# Shaping a nanobody against a Rieske protein

The target is the Rieske (2Fe-2S) protein from Litorimonas.

Target sequence: MGQSFIKAVAFDDLVDRKSACMKLNDWPVLLIYSNEKVFALMNMCSHQNSELEGGRIRRGTIMCPLHGARFKLENGENIGGQYPPVKTFNSRIEDGWVEVEIPDEAYVAEIASASGF

Starting nanobody, numbered sequentially along its chain: DVQLQESGGGLVQAGGSLRLSCAASGSINSFDWLGWWRQAPGKEREFVARILNGVDILLADSVKGRFTISIDSAENTLALQMNRLKPEDTAVYYCFALGVYYYWGQGTQVTVSS

Computed backbone of the complex, before any changes:
């Protein structure tokens, strides 16, 4: 399984905005700056594949805007354990940029749908 | 492509035990999040147990003290030991791994008779 770091966003821009969403090799990524740390999550709630973008951030969690399920930023796990974890990505700050470690194979929505909830 | 296959389900009387196994087509140790979920008829799929990073175990409250989750690296399997089974444990049990995508097994039926 090959993965590579890809430039995502300037760190100063992320700090200012607190979050940014983008596609990196077609993977839907949500970057969050909170408590002086950068977190990279798949921008897809594990309950119904709705976007996590715009979800409230509190005490190291993000709340899905659609159904209120809460997920830990650090590892993607659902608070309460009712739903599978949200996929997370390794990130780093390199030369003023946030970089995210993304699979070399592009995201394929049909495969994600078939893996299912 | 990762494939997961459960085995070990069956019919058992209340108070009995079963051991479920989940075989992976790739290395089981390549997954940071491995677990078991179950679905009873007419209910949503619910969490049972998971191992994080091969060492950090979490069990659902309803199975604590009765179920044990483990990885057998030599057999390349994820296991669920289920003791003191109750009728309410009756469900299809699914192996789950988080890798590049979510990966689910086909499920194995566990039926606990009173």
């Amino acid at each position: 399984m090959g993965q590579s770091f890809i430039k995502a966003v300037a760190f100063d821009d992320l700090v200012d905005r607190k979050s940014a969403c983008m596609k990196l090799n077609d993977w839907p990524v949500l970057l969050i700056y909170s408590n002086e740390k950068v977190f990279a999550l798949m921008n897809m709630c594990s309950h119904q594949n709705s976007e996590l973008e715009g979800g409230r951030i509190r005490r190291g969690t993000i709340m899905c805007p659609l159904h209120g399920a809460r997920f830990k930023l650090e590892n993607g796990e659902n608070i309460g354990g009712q739903y599978p974890p949200v996929k997370t990505f390794n990130s780093r700050i390199e030369d003023g940029w946030v970089e995210v470690e993304i699979p070399d194979e592009a995201y394929v929505a049909e495969i994600a749908s078939a893996s299912g909830f | 492509d990762v494939q997961l296959q459960e085995s070990g389900g069956g019919l058992v009387q209340a108070g009995g035990s079963l051991r479920l196994s989940c075989a992976a087509s790739g290395s089981i140790n390549s997954f940071d999040w491995l677990g078991w979920w179950r679905q009873a008829p007419g209910k949503e799929r619910e969490f049972v147990a998971r191992i994080l990073n091969g060492v950090d175990i979490l069990l659902a409250d309803s199975v604590k003290g009765r179920f044990t989750i483990s990885i057998d690296s030599a057999e390349n399997t994820l296991a669920l030991q289920m003791n003191r089974l109750k009728p309410e444990d009756t469900a299809v049990y699914y192996c789950f791994a988080l890798g590049v995508y979510y990966y689910w097994g086909q499920g194995t039926q566990v039926t606990v008779s009173s």

All structures and binding changes here are computational predictions, not experimental observations.

## CDR3 and its neighbours in CDR1 and CDR2

What happens if the binder's CDR3 takes two substitutions, Tyr101 to Phe and Tyr102 to Asp? Predicted affinity decreases sharply, and no reliable binding arrangement emerges. Tyr101 normally lies against the target's Trp27, Tyr107, Ile111 and Ala112 and hydrogen-bonds to the Val108 backbone, while Tyr102 bonds to the Pro85 backbone. Both hydroxyls disappear and a charge arrives, so neither substitution can be blamed alone.

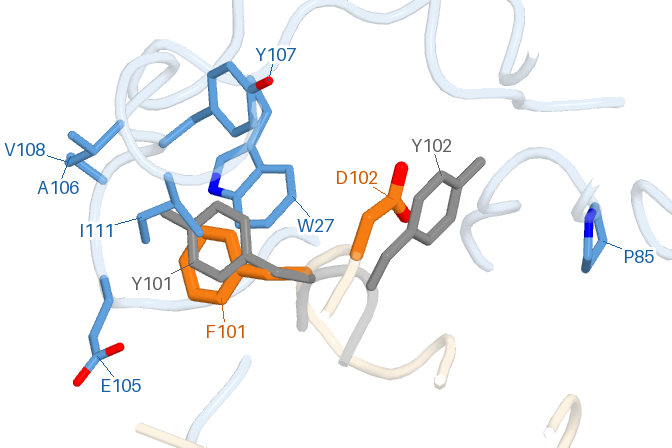
Tyr101 to Phe and Tyr102 to Asp near the target's Trp27, Pro85 and Val108, with old side chains gray, new ones orange and target residues blue. In every panel, a dashed line is a polar contact in that particular model; the text counts only contacts that most of the models share.

How does Phe96 to Leu, also in CDR3, fare alongside Tyr101 to Trp? The pair ranks far worse than the starting design, with no dependable pose. Phe96 rests on the target's Pro84 and Pro85, and prolines pack well against aromatic faces. Losing that ring may matter, as may enlarging residue 101.

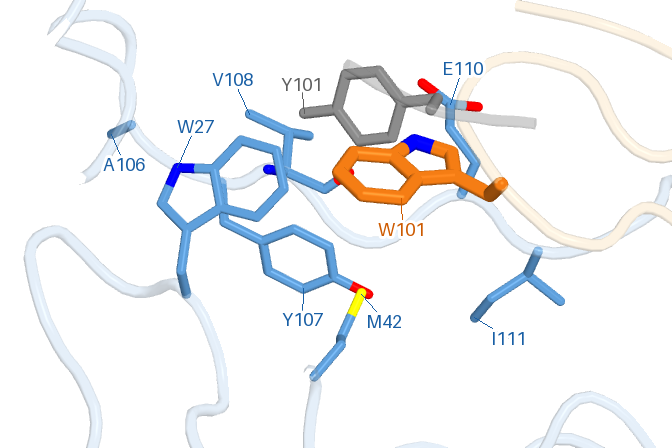
Tyr101 to Trp beside the target's Trp27, Tyr107, Val108 and Ile111.

What about Arg50 to Tyr in CDR2, together with Tyr102 to Trp? Predicted affinity increases, and this design becomes the incumbent, the best so far. Arg50's salt bridge to the target's Glu77 gives way to Tyr50 packing on Pro85. Trp102 keeps the contact with target Ser46 and the bond to the Pro85 backbone, and adds Met44 and Ser115. The binder's Trp33 loses its bond to Glu77 but, with Leu52, now touches target Asn75. Broader packing seems to outweigh the lost polar contacts, though the credit cannot be divided.

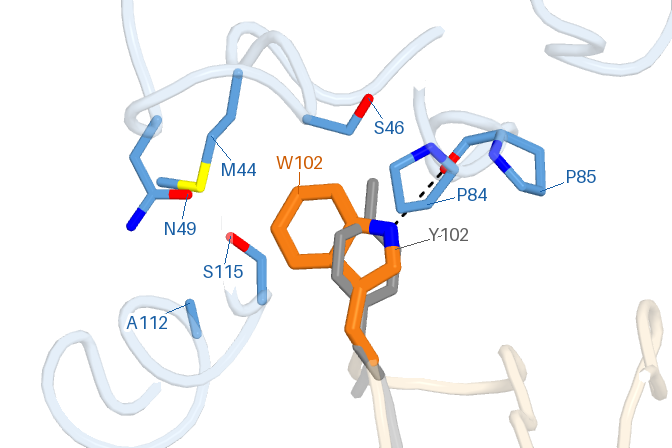
Tyr102 to Trp among the target's Met44, Ser46, Pro85 and Ser115.

What does Trp33 to Leu do in CDR1? Predicted binding is much weaker, and the complex has no trustworthy pose. Trp33 covers the target's Asn75, Glu77 and Pro85 and hydrogen-bonds to the Asn75 backbone. Leucine has neither the broad ring nor the NH donor, which plausibly explains the loss.

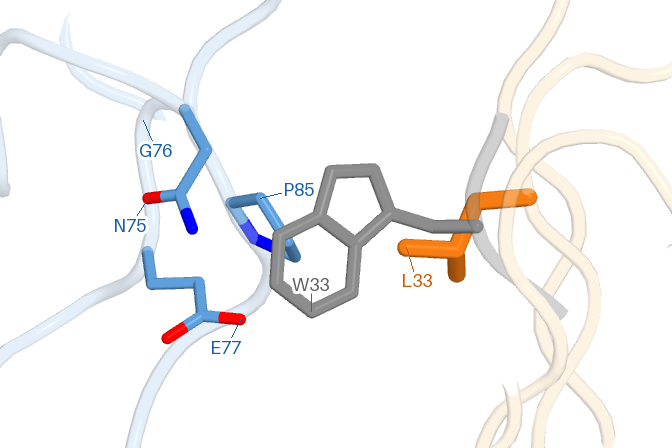
Trp33 to Leu near the target's Asn75, Glu77 and Pro85.

## Around the target's Pro84 and Pro85

Does a single hydroxyl, from Phe96 to Tyr, make a difference? The design ranks better and takes over as the incumbent. The ring still sits on the target's Pro84 and Pro85, with no new hydrogen bond. Nearby, the binder's Trp102 gives up its Pro85 bond and Ser115 contact, and now lies against target Met42, Met44, Ala112 and Ser113. The contacts do not clearly explain the gain.

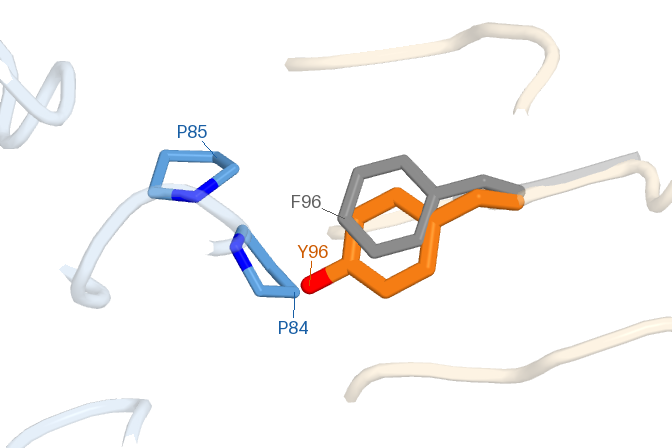
Phe96 to Tyr beside the target's Pro84 and Pro85.

And if the same position goes from Tyr96 to Met? Predicted affinity is far lower. Methionine only grazes the target's Pro85 and misses Pro84. The binder's Tyr101 also loses target Trp27, while Trp102 leaves Met42 and Ala112 and returns to Ser46 and Pro85. A ring here seems to both cover the prolines and support the rest of CDR3.

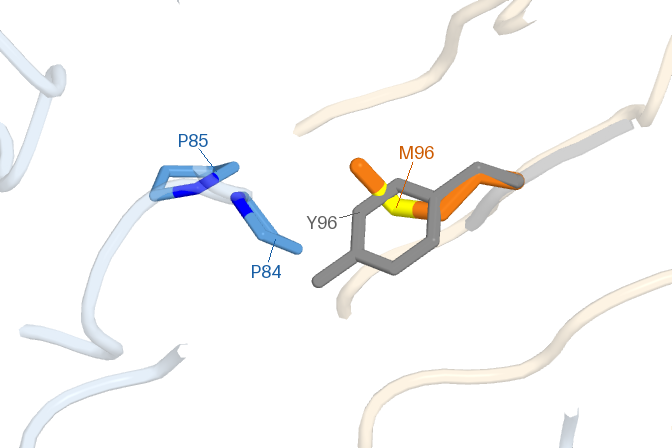
Tyr96 to Met beside the target's Pro84 and Pro85.

What follows from Tyr50 to Phe in CDR2? It ranks worse than the incumbent. Tyrosine packs against the target's Pro85, whereas phenylalanine hardly reaches it. No hydrogen bond is evident for the hydroxyl, so its contribution may be extra reach or positioning of the ring.

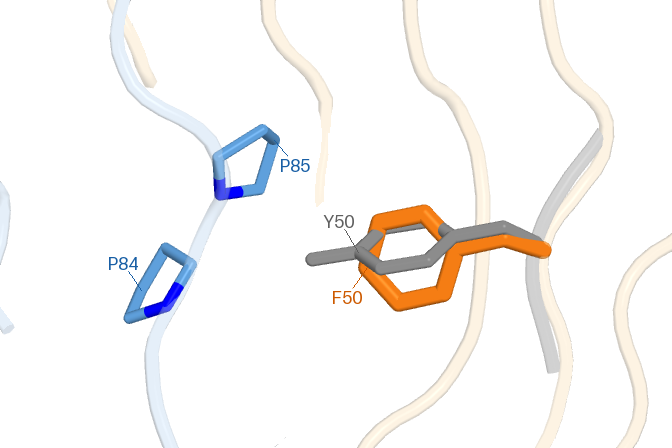
Tyr50 to Phe near the target's Pro84 and Pro85.

## The aromatic stretch of CDR3

How does the binder respond to Tyr101 to Phe with Trp102 to Phe? Predicted binding is far weaker, with no settled pose. Residue 101 can no longer donate a hydrogen bond to the target's Val108 backbone, and residue 102 offers less surface to Met42 and Met44. Aromatic character alone appears insufficient in at least one of these places.

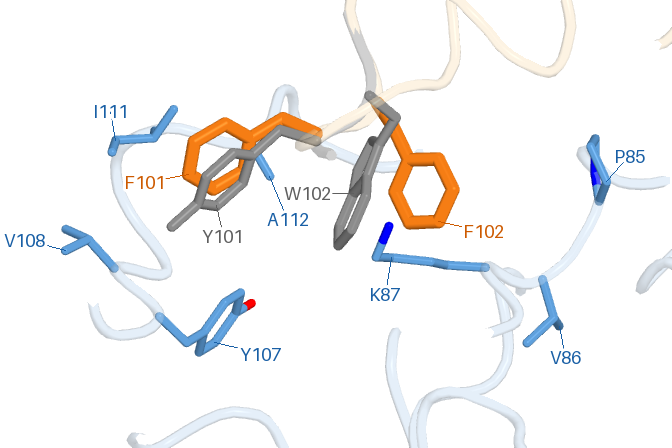
Tyr101 to Phe and Trp102 to Phe, laid onto the incumbent's pose near the target's Tyr107, Val108, Ile111 and Ala112.

What if Tyr96 to Phe is paired with Trp102 to Arg? Predicted affinity decreases. Phe96 keeps both target prolines. Arg102 touches target Ser46 and Pro84 and bonds to the Pro85 backbone, abandoning tryptophan's methionine contacts and its bonds to Ser113. Since Phe96 already ranks below Tyr96, arginine's own cost is uncertain.

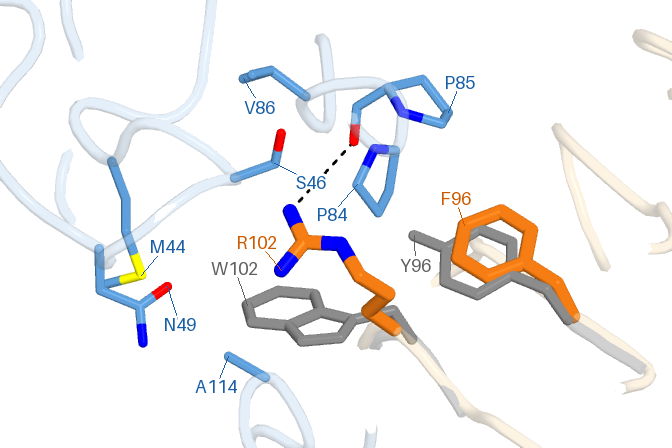
Trp102 to Arg and Tyr96 to Phe near the target's Met44, Ser46, Pro84 and Pro85.

What does Tyr101 to Ser, a small side chain with a hydroxyl, bring? It ranks far worse, and no credible pose is found. Serine is probably too short to reach the target's Val108 backbone or fill the space between Trp27, Tyr107 and Ile111.

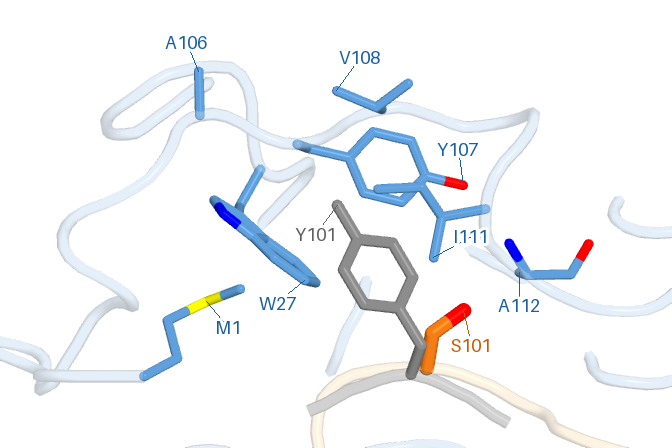
Tyr101 to Ser, laid onto the incumbent's pose near the target's Trp27, Tyr107, Val108 and Ile111.

How about a polar ring, with Tyr101 to His? Predicted affinity is again much lower, and the pose is uncertain. Histidine can donate a hydrogen bond, but it is shorter and more polar than tyrosine, likely a poor match for the largely hydrophobic pocket by the target's Trp27.

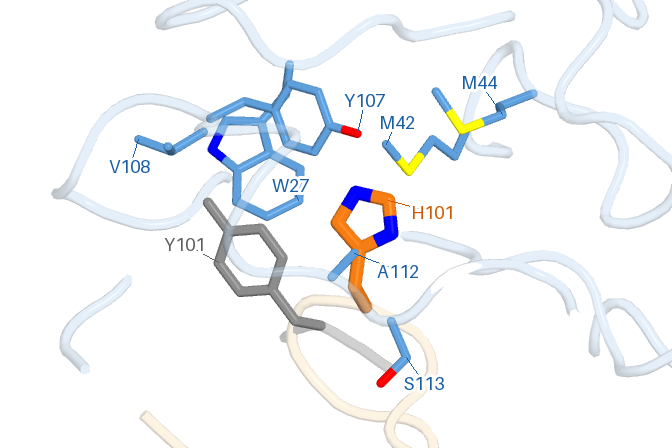
Tyr101 to His, laid onto the incumbent's pose near the target's Trp27, Tyr107, Val108 and Ala112.

What does Tyr101 to Phe do by itself? Predicted affinity decreases steeply, again without a reliable pose. Only the hydroxyl is removed, which points to its bond with the target's Val108 backbone as an anchor. This substitution could suffice to explain the losses in both earlier pairs containing it.

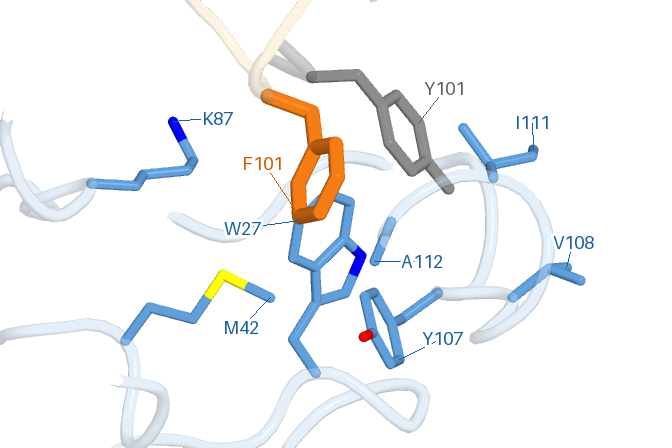
Tyr101 to Phe among the target's Trp27, Tyr107, Val108 and Ile111.

Next door, what is the effect of Trp102 to Pro? Predicted binding is weaker. Proline touches the target's Ser115 and hydrogen-bonds to it through its own backbone, but loses Met42, Met44, Ala112 and Ser113. Its compact ring presumably cannot replace the indole's coverage, and it has no backbone NH to donate.

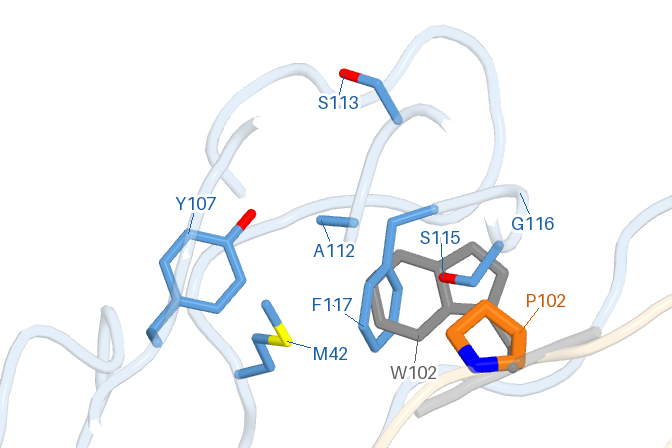
Trp102 to Pro near the target's Met42, Ala112, Ser113 and Ser115.

## Positions 50 and 102

Back in CDR2, where does Tyr50 to Leu leave the design? It ranks far below the incumbent, with no convincing pose. Tyr50 lies on the target's Pro85, and a shorter, branched side chain probably cannot reproduce that flat contact.

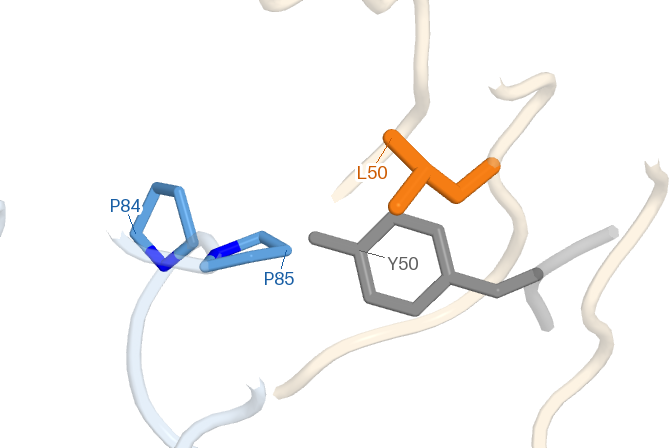
Tyr50 to Leu near the target's Pro84 and Pro85.

What comes of Trp102 to Asn? Predicted affinity is much lower. Asparagine makes only a backbone hydrogen bond to the target's Ser115, and the packing on Met42, Met44, Ala112 and Ser113 is gone. A small polar amide seems ill suited to this methionine-lined surface.

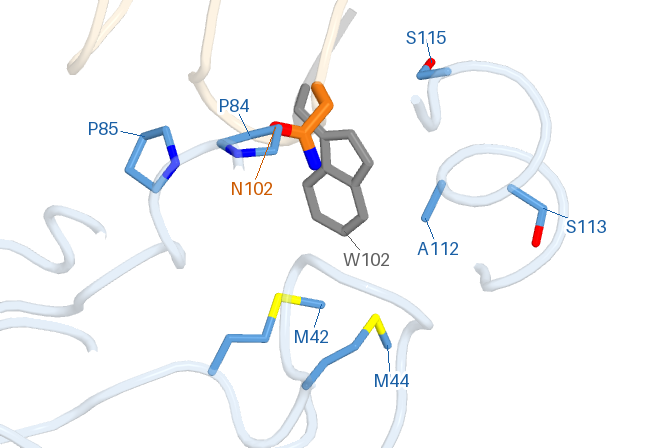
Trp102 to Asn near the target's Met42, Met44, Ser113 and Ser115.

Does Tyr50 to Ile behave differently from leucine? It too ranks far worse and yields no dependable pose. With phenylalanine costing less than either, the pattern suggests that the target's Pro85 favors a ring over hydrophobicity alone.

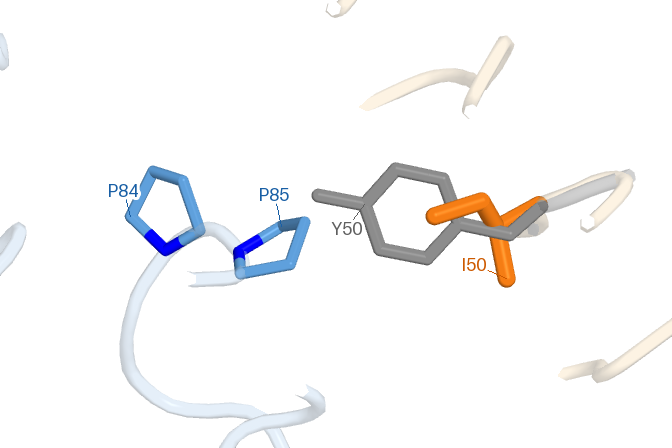
Tyr50 to Ile, laid onto the incumbent's pose near the target's Pro84 and Pro85.

## CDR3 near the target's Lys87 and Trp27

What happens with Leu98 to Gly and Gly99 to Asn together? Predicted binding is much weaker, and the pose is unresolved. Leu98 packs on the target's Pro85 and Lys87, while the Gly99 backbone hydrogen-bonds to Lys87. Removing leucine's side chain sacrifices packing, and replacing glycine may alter the turn; either could be responsible.

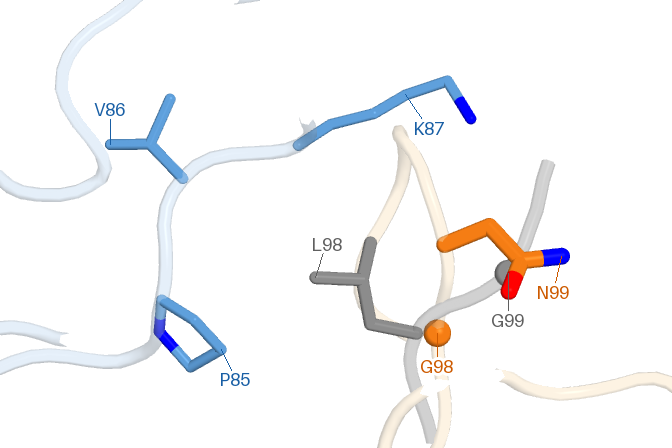
Leu98 to Gly and Gly99 to Asn, laid onto the incumbent's pose near the target's Pro85, Val86 and Lys87.

How does Tyr101 to Trp fare on its own? Predicted affinity decreases, though less than with the other replacements here. Tryptophan keeps the packing on the target's Trp27, Tyr107, Val108, Ile111 and Ala112, but hydrogen-bonds to Glu105 instead of the Val108 backbone. A large ring with a donor seems to preserve the pose, while tyrosine's geometry fits better.

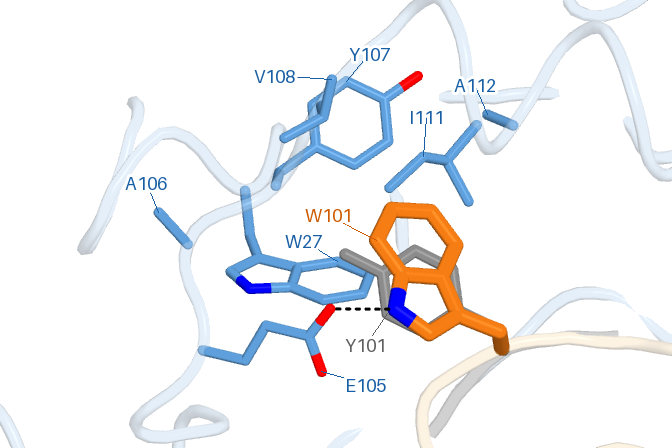
Tyr101 to Trp among the target's Trp27, Glu105, Tyr107 and Val108.

What about Phe31 to Met in CDR1 with Val100 to Trp in CDR3? Predicted affinity is higher, making this the incumbent. Residue 31 has no lasting target contact in either form. Trp100 retains valine's contacts with the target's Met1, Trp27 and Pro103, adds Gln3 and Phe89, and packs against Lys87 in place of a backbone bond to it. The binder's Asp32 also gains a salt bridge to Lys87. The wider coverage is a plausible cause, but neither substitution is tested alone.

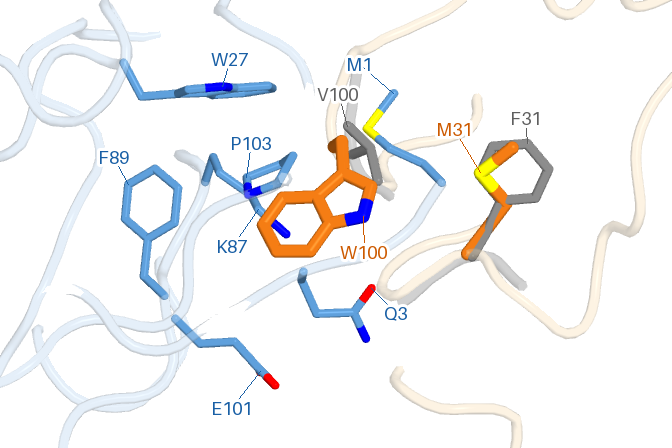
Val100 to Trp and Phe31 to Met, with the target's Met1, Gln3, Trp27, Lys87, Phe89 and Pro103.

## What the target favors

That incumbent is the best design overall, carrying Met31, Tyr50, Tyr96, Trp100 and Trp102. It ranks far better than the start, and its interface is predicted with confidence.

Final sequence: DVQLQESGGGLVQAGGSLRLSCAASGSINSMDWLGWWRQAPGKEREFVAYILNGVDILLADSVKGRFTISIDSAENTLALQMNRLKPEDTAVYYCYALGWYWYWGQGTQVTVSS

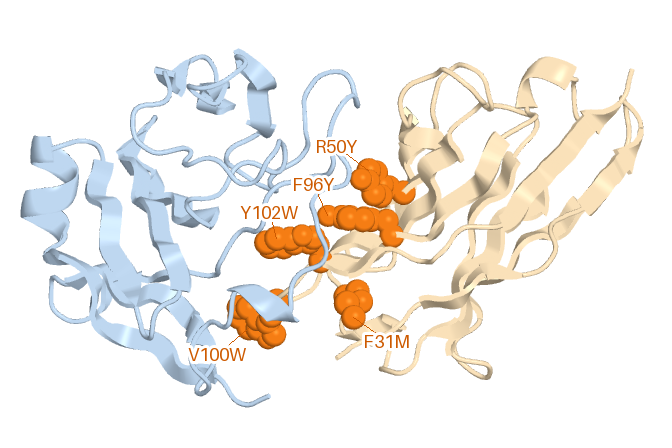
The final complex, with the target pale blue, the binder pale orange and side chains that differ from the start as orange spheres.

The predictions favor aromatic rings around the target's Pro84 and Pro85: tyrosine at binder positions 50 and 96, and tryptophan at 33, which also bonds to the Asn75 backbone. At binder position 101 they favor tyrosine above every alternative tried, apparently because it both fills the pocket by target Trp27 and reaches the Val108 backbone. Tryptophan suits position 102, over the target's methionines, and probably position 100, by Trp27 and Phe89. The binder's framework residues Trp37, Arg45 and Trp104 also pack against target Phe117, though their importance is untested.

The predictions argue against non-aromatic hydrophobic replacements at binder positions 33, 50 and 96, removing the hydroxyl at 50, 96 or 101, shrinking 101 or 102, and replacing Leu98 and Gly99 together.